Q: The target is a bacterial transposase of the IS3/IS911 family.

Target sequence: MAKKLSTEEKMAIILEGLRREKSVSQICREHGISQAQYYKWRDRFLEGAKEGLENGKKSRVKQLEEKIEELQKVIGKQTIVIETLKKTVVHPGNGK

Starting antibody Fv: VH: EVQLQQSGAELVRPGASVKLSCKASGYIFLLAWMHWVKQTPVHGLEWIGAILSFINRIVYNQKFKGKATLTADISSTTAYMELRSLTSEDSAVYFCISEDLLTYGDYWGQGTTLTVSS VL: DIVMTQSPSSLAVSAGEKVTLSCKSSQSLQYDDPKYSSLAWYQQKPGLSPTLLIYWATTRASGVPDRFTGSGSGTDFTLTITSVQAEDLAVYYCKQYHDGITFGGGTKLEIK

Computed backbone of the complex, before any changes:
Amino acid sequence: MAKKLSTEEKMAIILEGLRREKSVSQICREHGISQAQYYKWRDRFLEGAKEGLENGKKSRVKQLEEKIEELQKVIGKQTIVIETLKKTVVHPGNGK
Amino acid sequence: EVQLQQSGAELVRPGASVKLSCKASGYIFLLAWMHWVKQTPVHGLEWIGAILSFINRIVYNQKFKGKATLTADISSTTAYMELRSLTSEDSAVYFCISEDLLTYGDYWGQGTTLTVSS
Amino acid sequence: DIVMTQSPSSLAVSAGEKVTLSCKSSQSLQYDDPKYSSLAWYQQKPGLSPTLLIYWATTRASGVPDRFTGSGSGTDFTLTITSVQAEDLAVYYCKQYHDGITFGGGTKLEIK
């Protein structure tokens, strides 16, 4: 896609498609996007909605960050065990 | 596993109304369209409409506007279809169908037979 | 409304044979990529509810055997069963979901 769409513009397009007043094909044509782009954005949006509706669970990254912080407080000073855990566990694929 | 349990067979008189139910489990109720379809030997499968509770959206086939009313109860994960002013033309098997927006799959209930007889 | 026409209305074949079922739409079900054509195939065995076989014209639904293949684009779609088995006795429906939702009239498949 040559144009860059904001998060708000993508959300509006996804919601337009979910309402089913127009076909997905018509929406894609009107906004100058491919069906592949539309479904990629919709899948990402809905997966985020699913995650938000799941009862009380935190993201795995946030859970690991809280655990690392807790371990750091217990030690108070430096420790080889904590440095090793901090360097290898804290960066789980998030740097994509 | 996805399960759609529909209410039992109905025998009703012309002019009455009936409310059919479809109890869903095994998936996130809010993130699926619940469709209703009518099956008769004469007309085959006819789409009636659908409800998406996530955005509180109901869509009807124009043919069934005024005949069918779709609702859902999120807390019991149950969808309902009310058919009003029943005639013999409304005698059919009615299916509820969950269309999962995340997996693109759909699942059909077992069907409810409605007989409208004088 | 988009009209869906299925052919043949019925057929009977021997187990192991290849079967080709046709579904034609009155309007194109495609925009830019034929792999997102809004066409689905369903199987309804006697006394049972329909089950989804194919969506987006060519994508096999979860758990559907490899012998079921969807093909076609635009207005002409085909369901192929490459080695028909006894349990494939059913009525097969196509459905468009491009604009509204309409079903074909079905094709009844019998196994000799």
């Amino acid at each position: 896609m040559a144009k860059k769409l904001s998060t708000e513009e993508k959300m509006a397009i996804i919601l337009e498609g979910l309402r089913r007043e127009k076909s997905v094909s018509q929406i894609c044509r009107e906004h100058g996007i491919s069906q592949a782009q539309y479904y990629k954005w919709r899948d990402r949006f809905l997966e985020g909605a699913k995650e938000g509706l799941e009862n009380g669970k935190k993201s795995r990254v946030k859970q690991l960050e809280e655990k690392i912080e807790e371990l750091q407080k217990v030690i108070g000073k430096q420790t080889i065990v904590i440095e090793t855990l901090k360097k290898t566990v804290v960066h789980p694929g998030n740097g994509k | 596993e996805v399960q759609l349990q529909q209410s039992g067979a109905e025998l009703v008189r012309p002019g009455a109304s009936v409310k059919l139910s479809c109890k869903a489990s095994g998936y996130i109720f809010l993130l699926a369209w619940m469709h209703w379809v009518k099956q008769t030997p004469v007309h085959g499968l006819e789409w009636i409409g659908a409800i998406l509770s996530f955005i509180n959206r109901i869509v009807y086939n124009q043919k069934f506007k005024g005949k069918a009313t779709l609702t859902a109860d999120i807390s019991s994960t149950t969808a309902y279809m009310e058919l009003r002013s029943l005639t013999s033309e409304d005698s059919a098997v009615y299916f509820c169908i969950s269309e999962d927006l995340l997996t693109y799959g759909d699942y059909w209930g077992q069907g409810t037979t409605l007989t409208v007889s004088s | 409304d988009i009209v869906m026409t299925q052919s043949p209305s019925s057929l009977a074949v021997s187990a192991g044979e290849k079967v080709t079922l046709s579904c034609k739409s009155s309007q194109s079900l495609q925009y830019d990529d034929p792999k997102y054509s809004s066409l689905a195939w369903y199987q309804q065995k006697p006394g049972l509810s329909p089950t989804l076989l194919i969506y987006w014209a060519t994508t096999r639904a979860s758990g559907v055997p490899d012998r079921f293949t969807g093909s076609g684009s635009g207005t002409d779609f085909t369901l192929t069963i490459t080695s028909v088995q006894a349990e494939d006795l059913a009525v097969y429906y196509c459905k468009q979901y491009h604009d509204g939702i309409t079903f074909g009239g079905g094709t009844k498949l019998e196994i000799k």

All structures and binding outcomes here are computed predictions, not experimental measurements.

The first design is H:F54L, in CDR-H2 (H: and L: mark the antibody's heavy and light chains, each numbered sequentially; unprefixed residues are the target's). H:Phe54 rests against Leu18 and Phe45. Is this replacement likely to gain or lose affinity?

A: Likely neither; predicted affinity holds. The leucine only grazes Leu46, while H:Leu101 picks up contact with Arg42. A smaller hydrophobic side chain seems tolerable, but the starting sequence remains the working design.

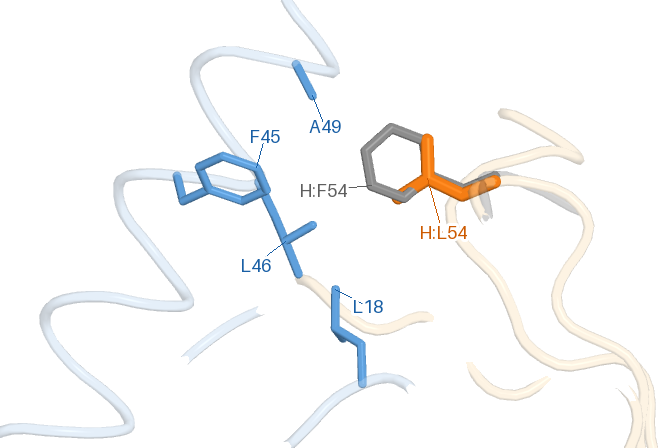
H:F54L beside target Leu18, Phe45, Leu46 and Ala49, with the old side chain gray, the new one orange and target residues blue. Here and below, any dashes link polar atoms that lie close in one sampled model; the description keeps to bonds found in a majority of the models.

Q: In CDR-L1, L:Tyr36 lies against Gln35, Ala36 and Tyr39. In which direction does L:Y36R shift affinity?

A: Downward, by prediction. The variant cannot be placed reliably on the target, so its contacts are unknown. A flexible, charged arginine may be a poor substitute for a ring lying along this helix.

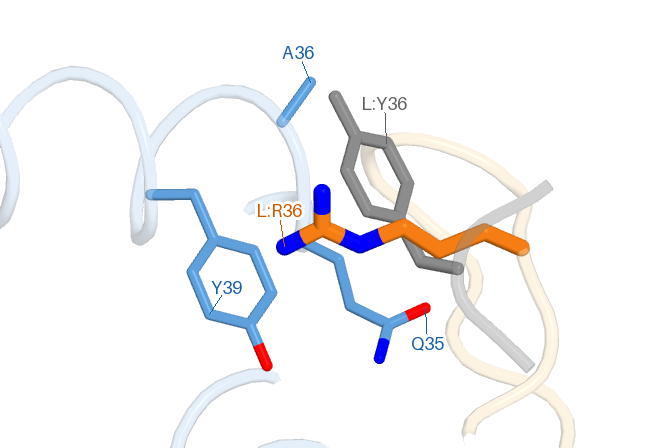
L:Y36R overlaid on the earlier design's pose, with target Gln35, Ala36 and Tyr39.

Q: L:His98, in CDR-L3, only brushes Ser23 and Ser25. Where does L:H98D stand relative to the working design?

A: Ahead in predicted binding, so it is carried forward. The aspartate hydrogen-bonds to Ser25, and H:Leu101 gains contact with Arg42. A short carboxylate probably suits the serine, turning a loose contact into a defined one.

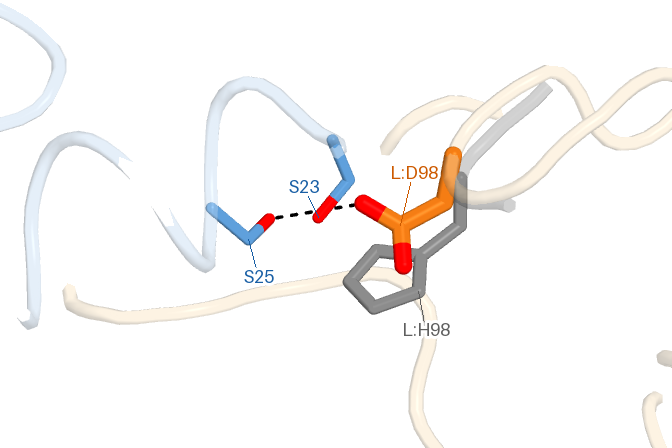
L:H98D with target Ser23 and Ser25.

Q: H:Glu99, in CDR-H3, forms a salt bridge with Arg20. Does binding survive H:E99W intact?

A: No, it is predicted to weaken sharply, and no dependable pose emerges. Tryptophan cannot pair with the arginine's charge, and its bulk may also be hard to accommodate.

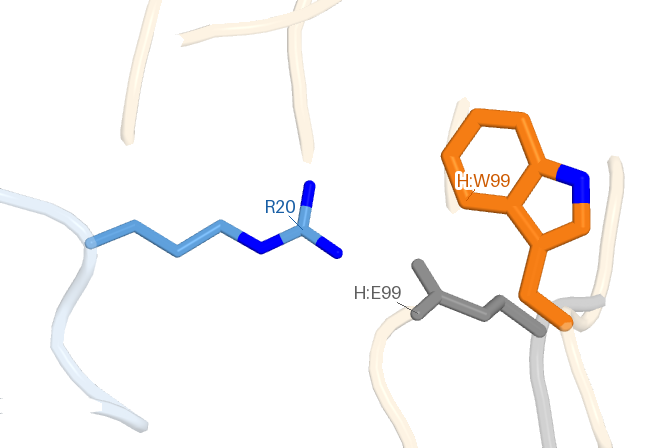
H:E99W overlaid on the earlier design's pose, with target Arg20.

Q: L:Ser38, in CDR-L1, has no consistent contact with the target. Does L:S38E make a better or a worse binder?

A: Neither; modelled binding stays comparable. The glutamate hydrogen-bonds to Tyr39, and the backbone of L:Tyr36 to Gln35. The cost of drawing a charge out of water may cancel the benefit. The replacement is not kept.

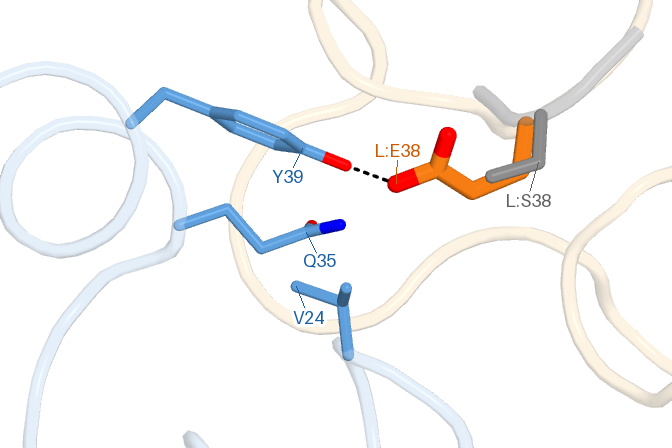
L:S38E with target Val24, Gln35 and Tyr39.

Q: L:Asp99, in CDR-L3, just reaches Ser23. Is binding enhanced by L:D99M?

A: Yes, in the prediction, and it joins L:H98D in the working design. Methionine settles against Lys22 and Ser23, and the L:Tyr36 backbone gains a hydrogen bond to Gln35. The longer, nonpolar side chain probably covers this target loop better than aspartate can.

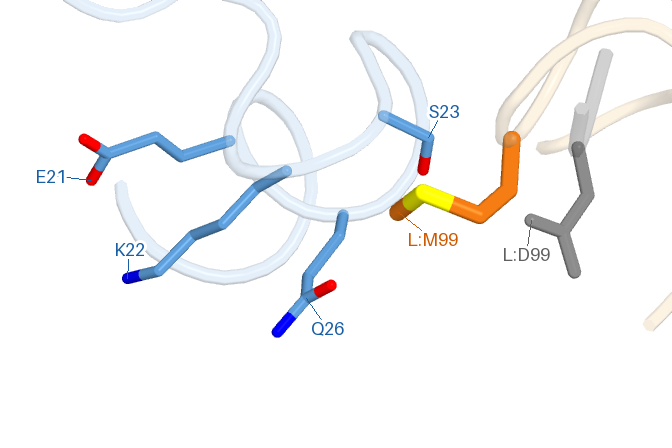
L:D99M with target Glu21, Lys22, Ser23 and Gln26.

Q: Next is H:L30R+H:R57Q+L:Q30N. H:Leu30 in CDR-H1 grazes Leu53, and L:Gln30 in CDR-L1 grazes Ser25. H:Arg57 in CDR-H2 lies against Arg19 and Glu21, forming a salt bridge with Glu21 and a hydrogen bond to the Arg19 backbone, close to that arginine's like charge. Is affinity likely gained or lost?

A: Likely gained, and all three replacements enter the working design. H:Arg30 rests on Leu53 and forms a salt bridge with Glu65. H:Gln57 keeps the Arg19 backbone bond and hydrogen-bonds to Glu21, while L:Asn30 only skims Ser25 and Gln35. Elsewhere, H:Ile28 meets Glu54, H:Leu31 meets Leu53 and H:Val59 meets Arg20, though H:Leu101 loses its packing against Arg42. The new charge pair and relief of repulsion could both help, but no single replacement can be credited.

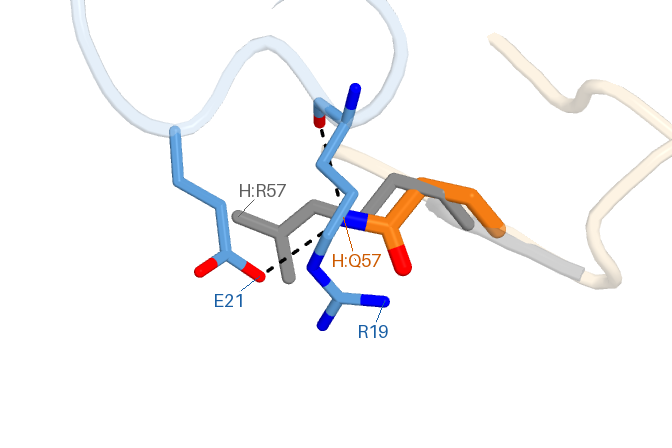
H:R57Q with target Arg19 and Glu21.

Q: Now take H:L101F+H:Y104N+L:Y31R. In CDR-H3, H:Leu101 touches Leu18 and Leu46 and bonds through its backbone to Arg42, while H:Tyr104 lies against Arg42 and Asp43, hydrogen-bonding to both. In CDR-L1, L:Tyr31 covers Ser25, Cys28, Arg29 and Gln35. Which way does affinity move?

A: Downward; it is predicted to drop steeply. H:Phe101 retains the leucine's contacts, but H:Asn104 hardly reaches Arg42 and L:Arg31 finds no stable partner. Some other contacts shift, including the loss of L:Asp32 against Ser34. Removing two broad tyrosine surfaces is a plausible cause, although the three effects cannot be separated.

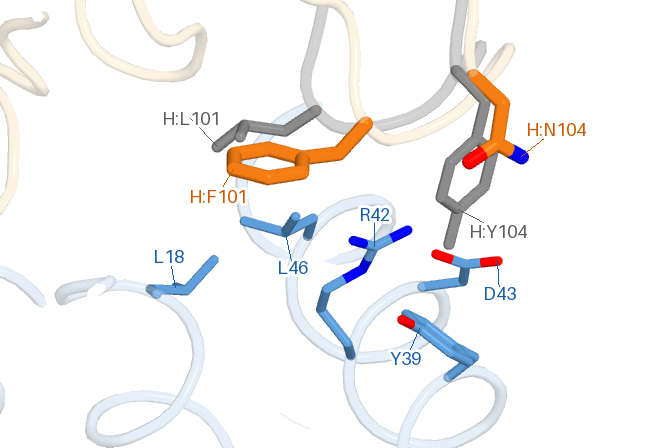
H:L101F+H:Y104N with target Leu18, Tyr39, Arg42, Asp43 and Leu46.

Q: H:Phe54 now contacts Ala49 and Ile68 as well as Leu18 and Phe45. In this setting, where does H:F54L stand against the working design?

A: Level with it in predicted binding, so phenylalanine stays. Leucine keeps only Ile68, which H:Ile55 now also touches. The contacts do not fully explain this tolerance; hydrophobic character may matter more than the ring.

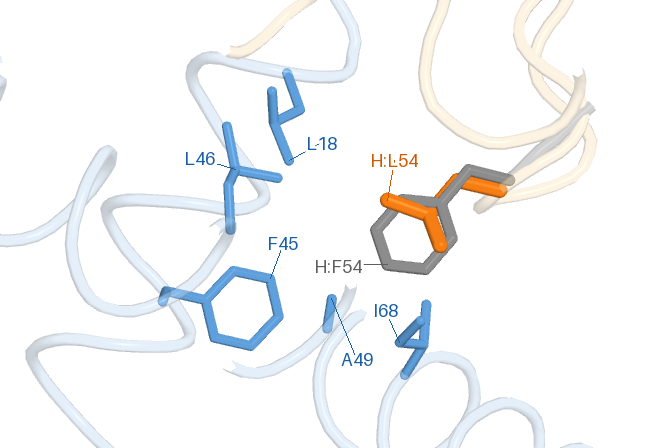
H:F54L with target Leu18, Phe45, Leu46, Ala49 and Ile68.

Q: H:F54H replaces the same phenylalanine, with the same nonpolar neighbors. Does binding come through intact?

A: No, computed binding weakens greatly. Histidine makes no lasting contact, H:Ile28 loses Lys50 and Glu54, and H:Arg30 loses Leu53. Since leucine is tolerated, the likely problem is histidine's polarity in a hydrophobic patch.

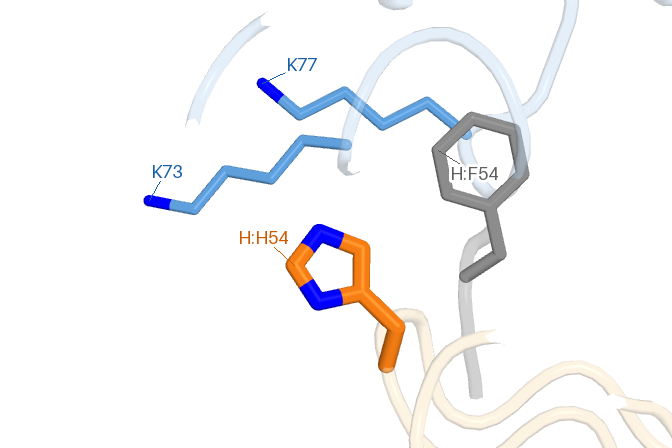
H:F54H with the earlier binder overlaid on the new pose, showing target Lys73 and Lys77.

Q: H:Leu31, in CDR-H1, sits against Lys50 and Leu53. Is H:L31V a better or a worse binder?

A: A worse one, as modelled. Valine keeps Lys50 but misses Leu53, and H:Leu101 loses Leu18. A new salt bridge from H:Asp100 to Lys50 and contact between H:Leu102 and Asp43 do not make up the difference. Valine is probably too short to span the site.

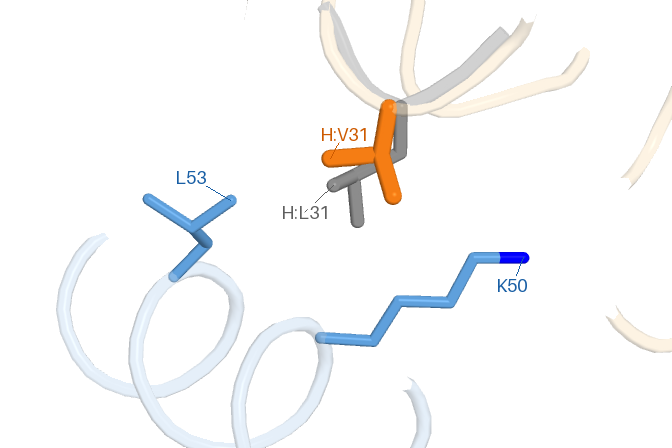
H:L31V with target Lys50 and Leu53.

Q: H:Gln57 rests on Arg19 and hydrogen-bonds to its backbone and to Glu21. Does H:Q57E enhance binding?

A: No, predicted binding is diminished. Glutamate gains a salt bridge with Arg19 but gives up those hydrogen bonds and sits near the negative Glu21. H:Val59 also loses Arg20. Arginine and glutamine can both donate hydrogen bonds, which this spot appears to prefer over another acid.

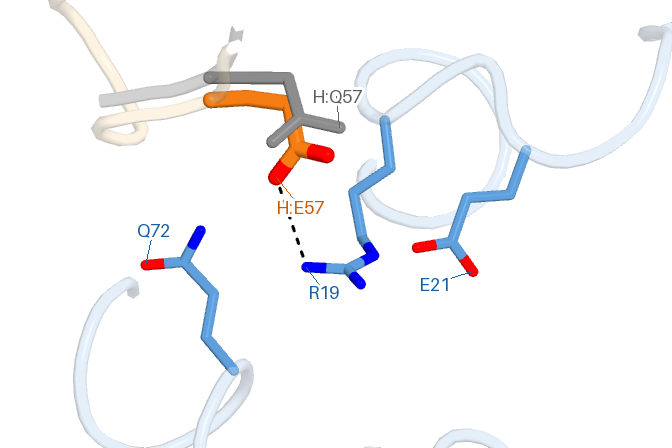
H:Q57E with target Arg19, Glu21 and Gln72.

Q: L:Trp56, in CDR-L2, leans on Tyr39. Is L:W56E likely to gain or lose affinity?

A: It is expected to lose affinity. Glutamate does not engage the target steadily, and the heavy chain's contacts rearrange, adding packing at Ala49, Arg42 and Asp43 while H:Leu101 leaves Leu18. Tyr39 probably favors a broad aromatic partner here.

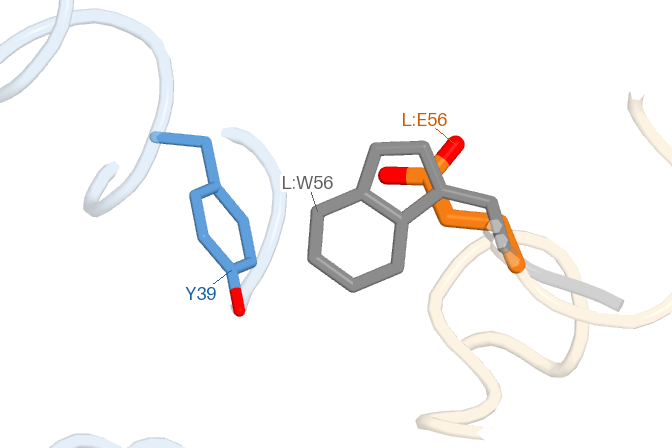
L:W56E with target Tyr39.

Q: H:Val59, in CDR-H2, lies against Arg20. In which direction does H:V59S shift affinity?

A: Downward in the prediction. Serine makes only glancing contact with Arg19 and Arg20, although H:Gln57 adds a hydrogen bond to Arg19. Valine's methyl groups likely give Arg20 a supporting surface that the smaller, polar serine lacks.

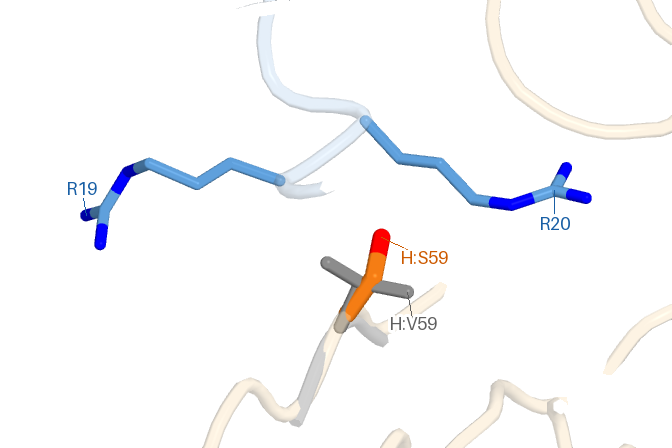
H:V59S with target Arg19 and Arg20.

Q: H:Leu101 contacts Leu18 and Leu46, with its backbone bonded to Arg42. Where does H:L101Y stand relative to the working design?

A: Behind it in modelled binding. Tyrosine keeps the backbone bond and Leu46 but trades Leu18 for Glu47. Nearby packing shifts too, with H:Phe54 losing Ala49. Phenylalanine still reaches Leu18 in the earlier combined design, so the hydroxyl may be what fits poorly, though phenylalanine's own effect is unknown.

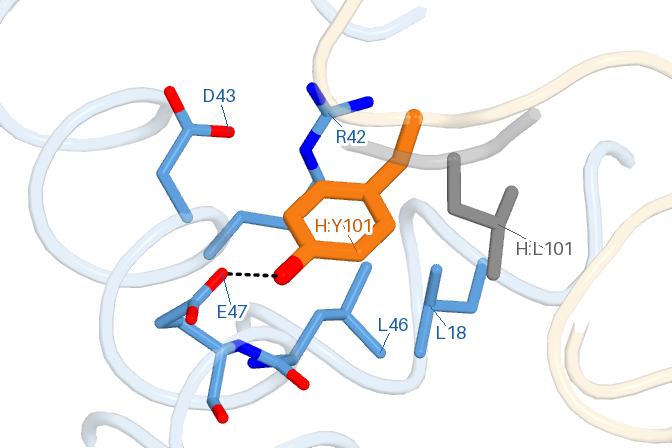
H:L101Y with target Leu18, Arg42, Asp43, Leu46 and Glu47.

Q: L:Tyr36 covers Gln35, Ala36 and Tyr39, and its backbone hydrogen-bonds to Gln35. Does binding survive L:Y36S intact?

A: No, it is predicted to weaken. Serine touches only Gln35, and the backbone bond is gone. With arginine also unfavorable, this position seems to need a flat ring along the helix.

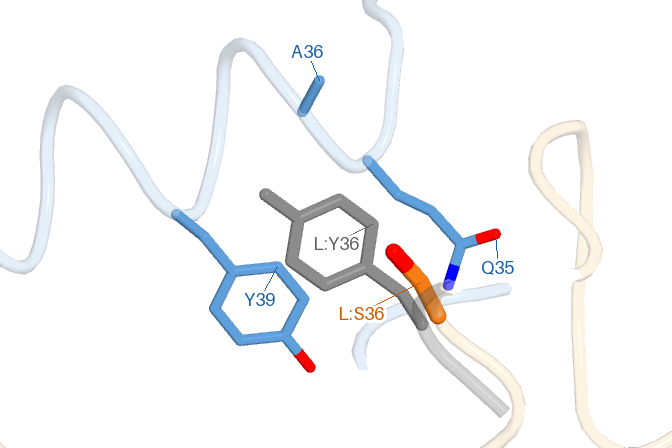
L:Y36S with target Gln35, Ala36 and Tyr39.

Q: Which design is best overall?

A: The one carrying H:L30R+H:R57Q+L:Q30N+L:H98D+L:D99M. It is predicted to bind far better than the starting antibody, and its interface is modelled with confidence.

Final sequence: VH: EVQLQQSGAELVRPGASVKLSCKASGYIFRLAWMHWVKQTPVHGLEWIGAILSFINQIVYNQKFKGKATLTADISSTTAYMELRSLTSEDSAVYFCISEDLLTYGDYWGQGTTLTVSS VL: DIVMTQSPSSLAVSAGEKVTLSCKSSQSLNYDDPKYSSLAWYQQKPGLSPTLLIYWATTRASGVPDRFTGSGSGTDFTLTITSVQAEDLAVYYCKQYDMGITFGGGTKLEIK

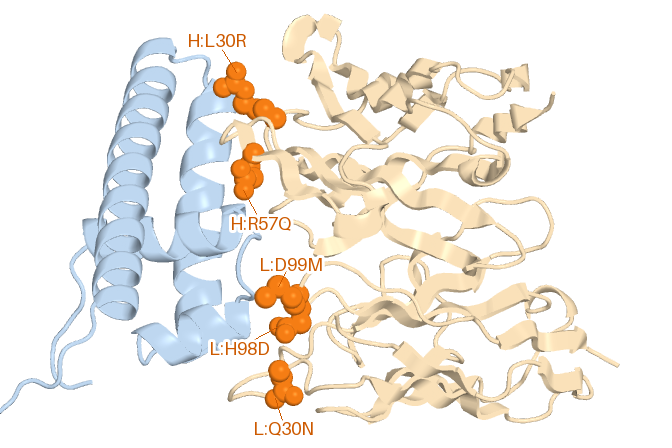
The whole final complex, with the target pale blue, the binder pale orange and side chains that differ from the start as orange spheres.

Q: What does this target want from a binder?

A: The predictions favor nonpolar side chains over the helical surface around Leu18, Phe45, Leu46 and Leu53: phenylalanine or leucine at H:54, and leucine at H:31 and H:101. Around Gln35 and Tyr39 they favor the aromatic L:Tyr36 and L:Trp56. H:Tyr104 and L:Tyr31 also look worth keeping, though that evidence comes from a combined design.

Along the stretch from Arg19 to Ser25, they favor closely matched partners: H:Glu99 to pair with Arg20, H:Val59 to support it, a hydrogen-bond donor such as glutamine at H:57, methionine at L:99 against Lys22 and Ser23, and aspartate at L:98 for Ser25. Farther off, H:Arg30 offers Glu65 a salt bridge, with its individual value unresolved.

They disfavor polar rings in the hydrophobic patch, shortening H:Leu31 or H:Val59, exchanging the contacting aromatics for charged or small residues, putting tryptophan in place of Arg20's acidic partner, and placing an acid beside Glu21. An added hydrogen bond or salt bridge does not guarantee better predicted binding. The clearest single gains come where a residue that scarcely reaches the target is given a side chain suited to its neighbors.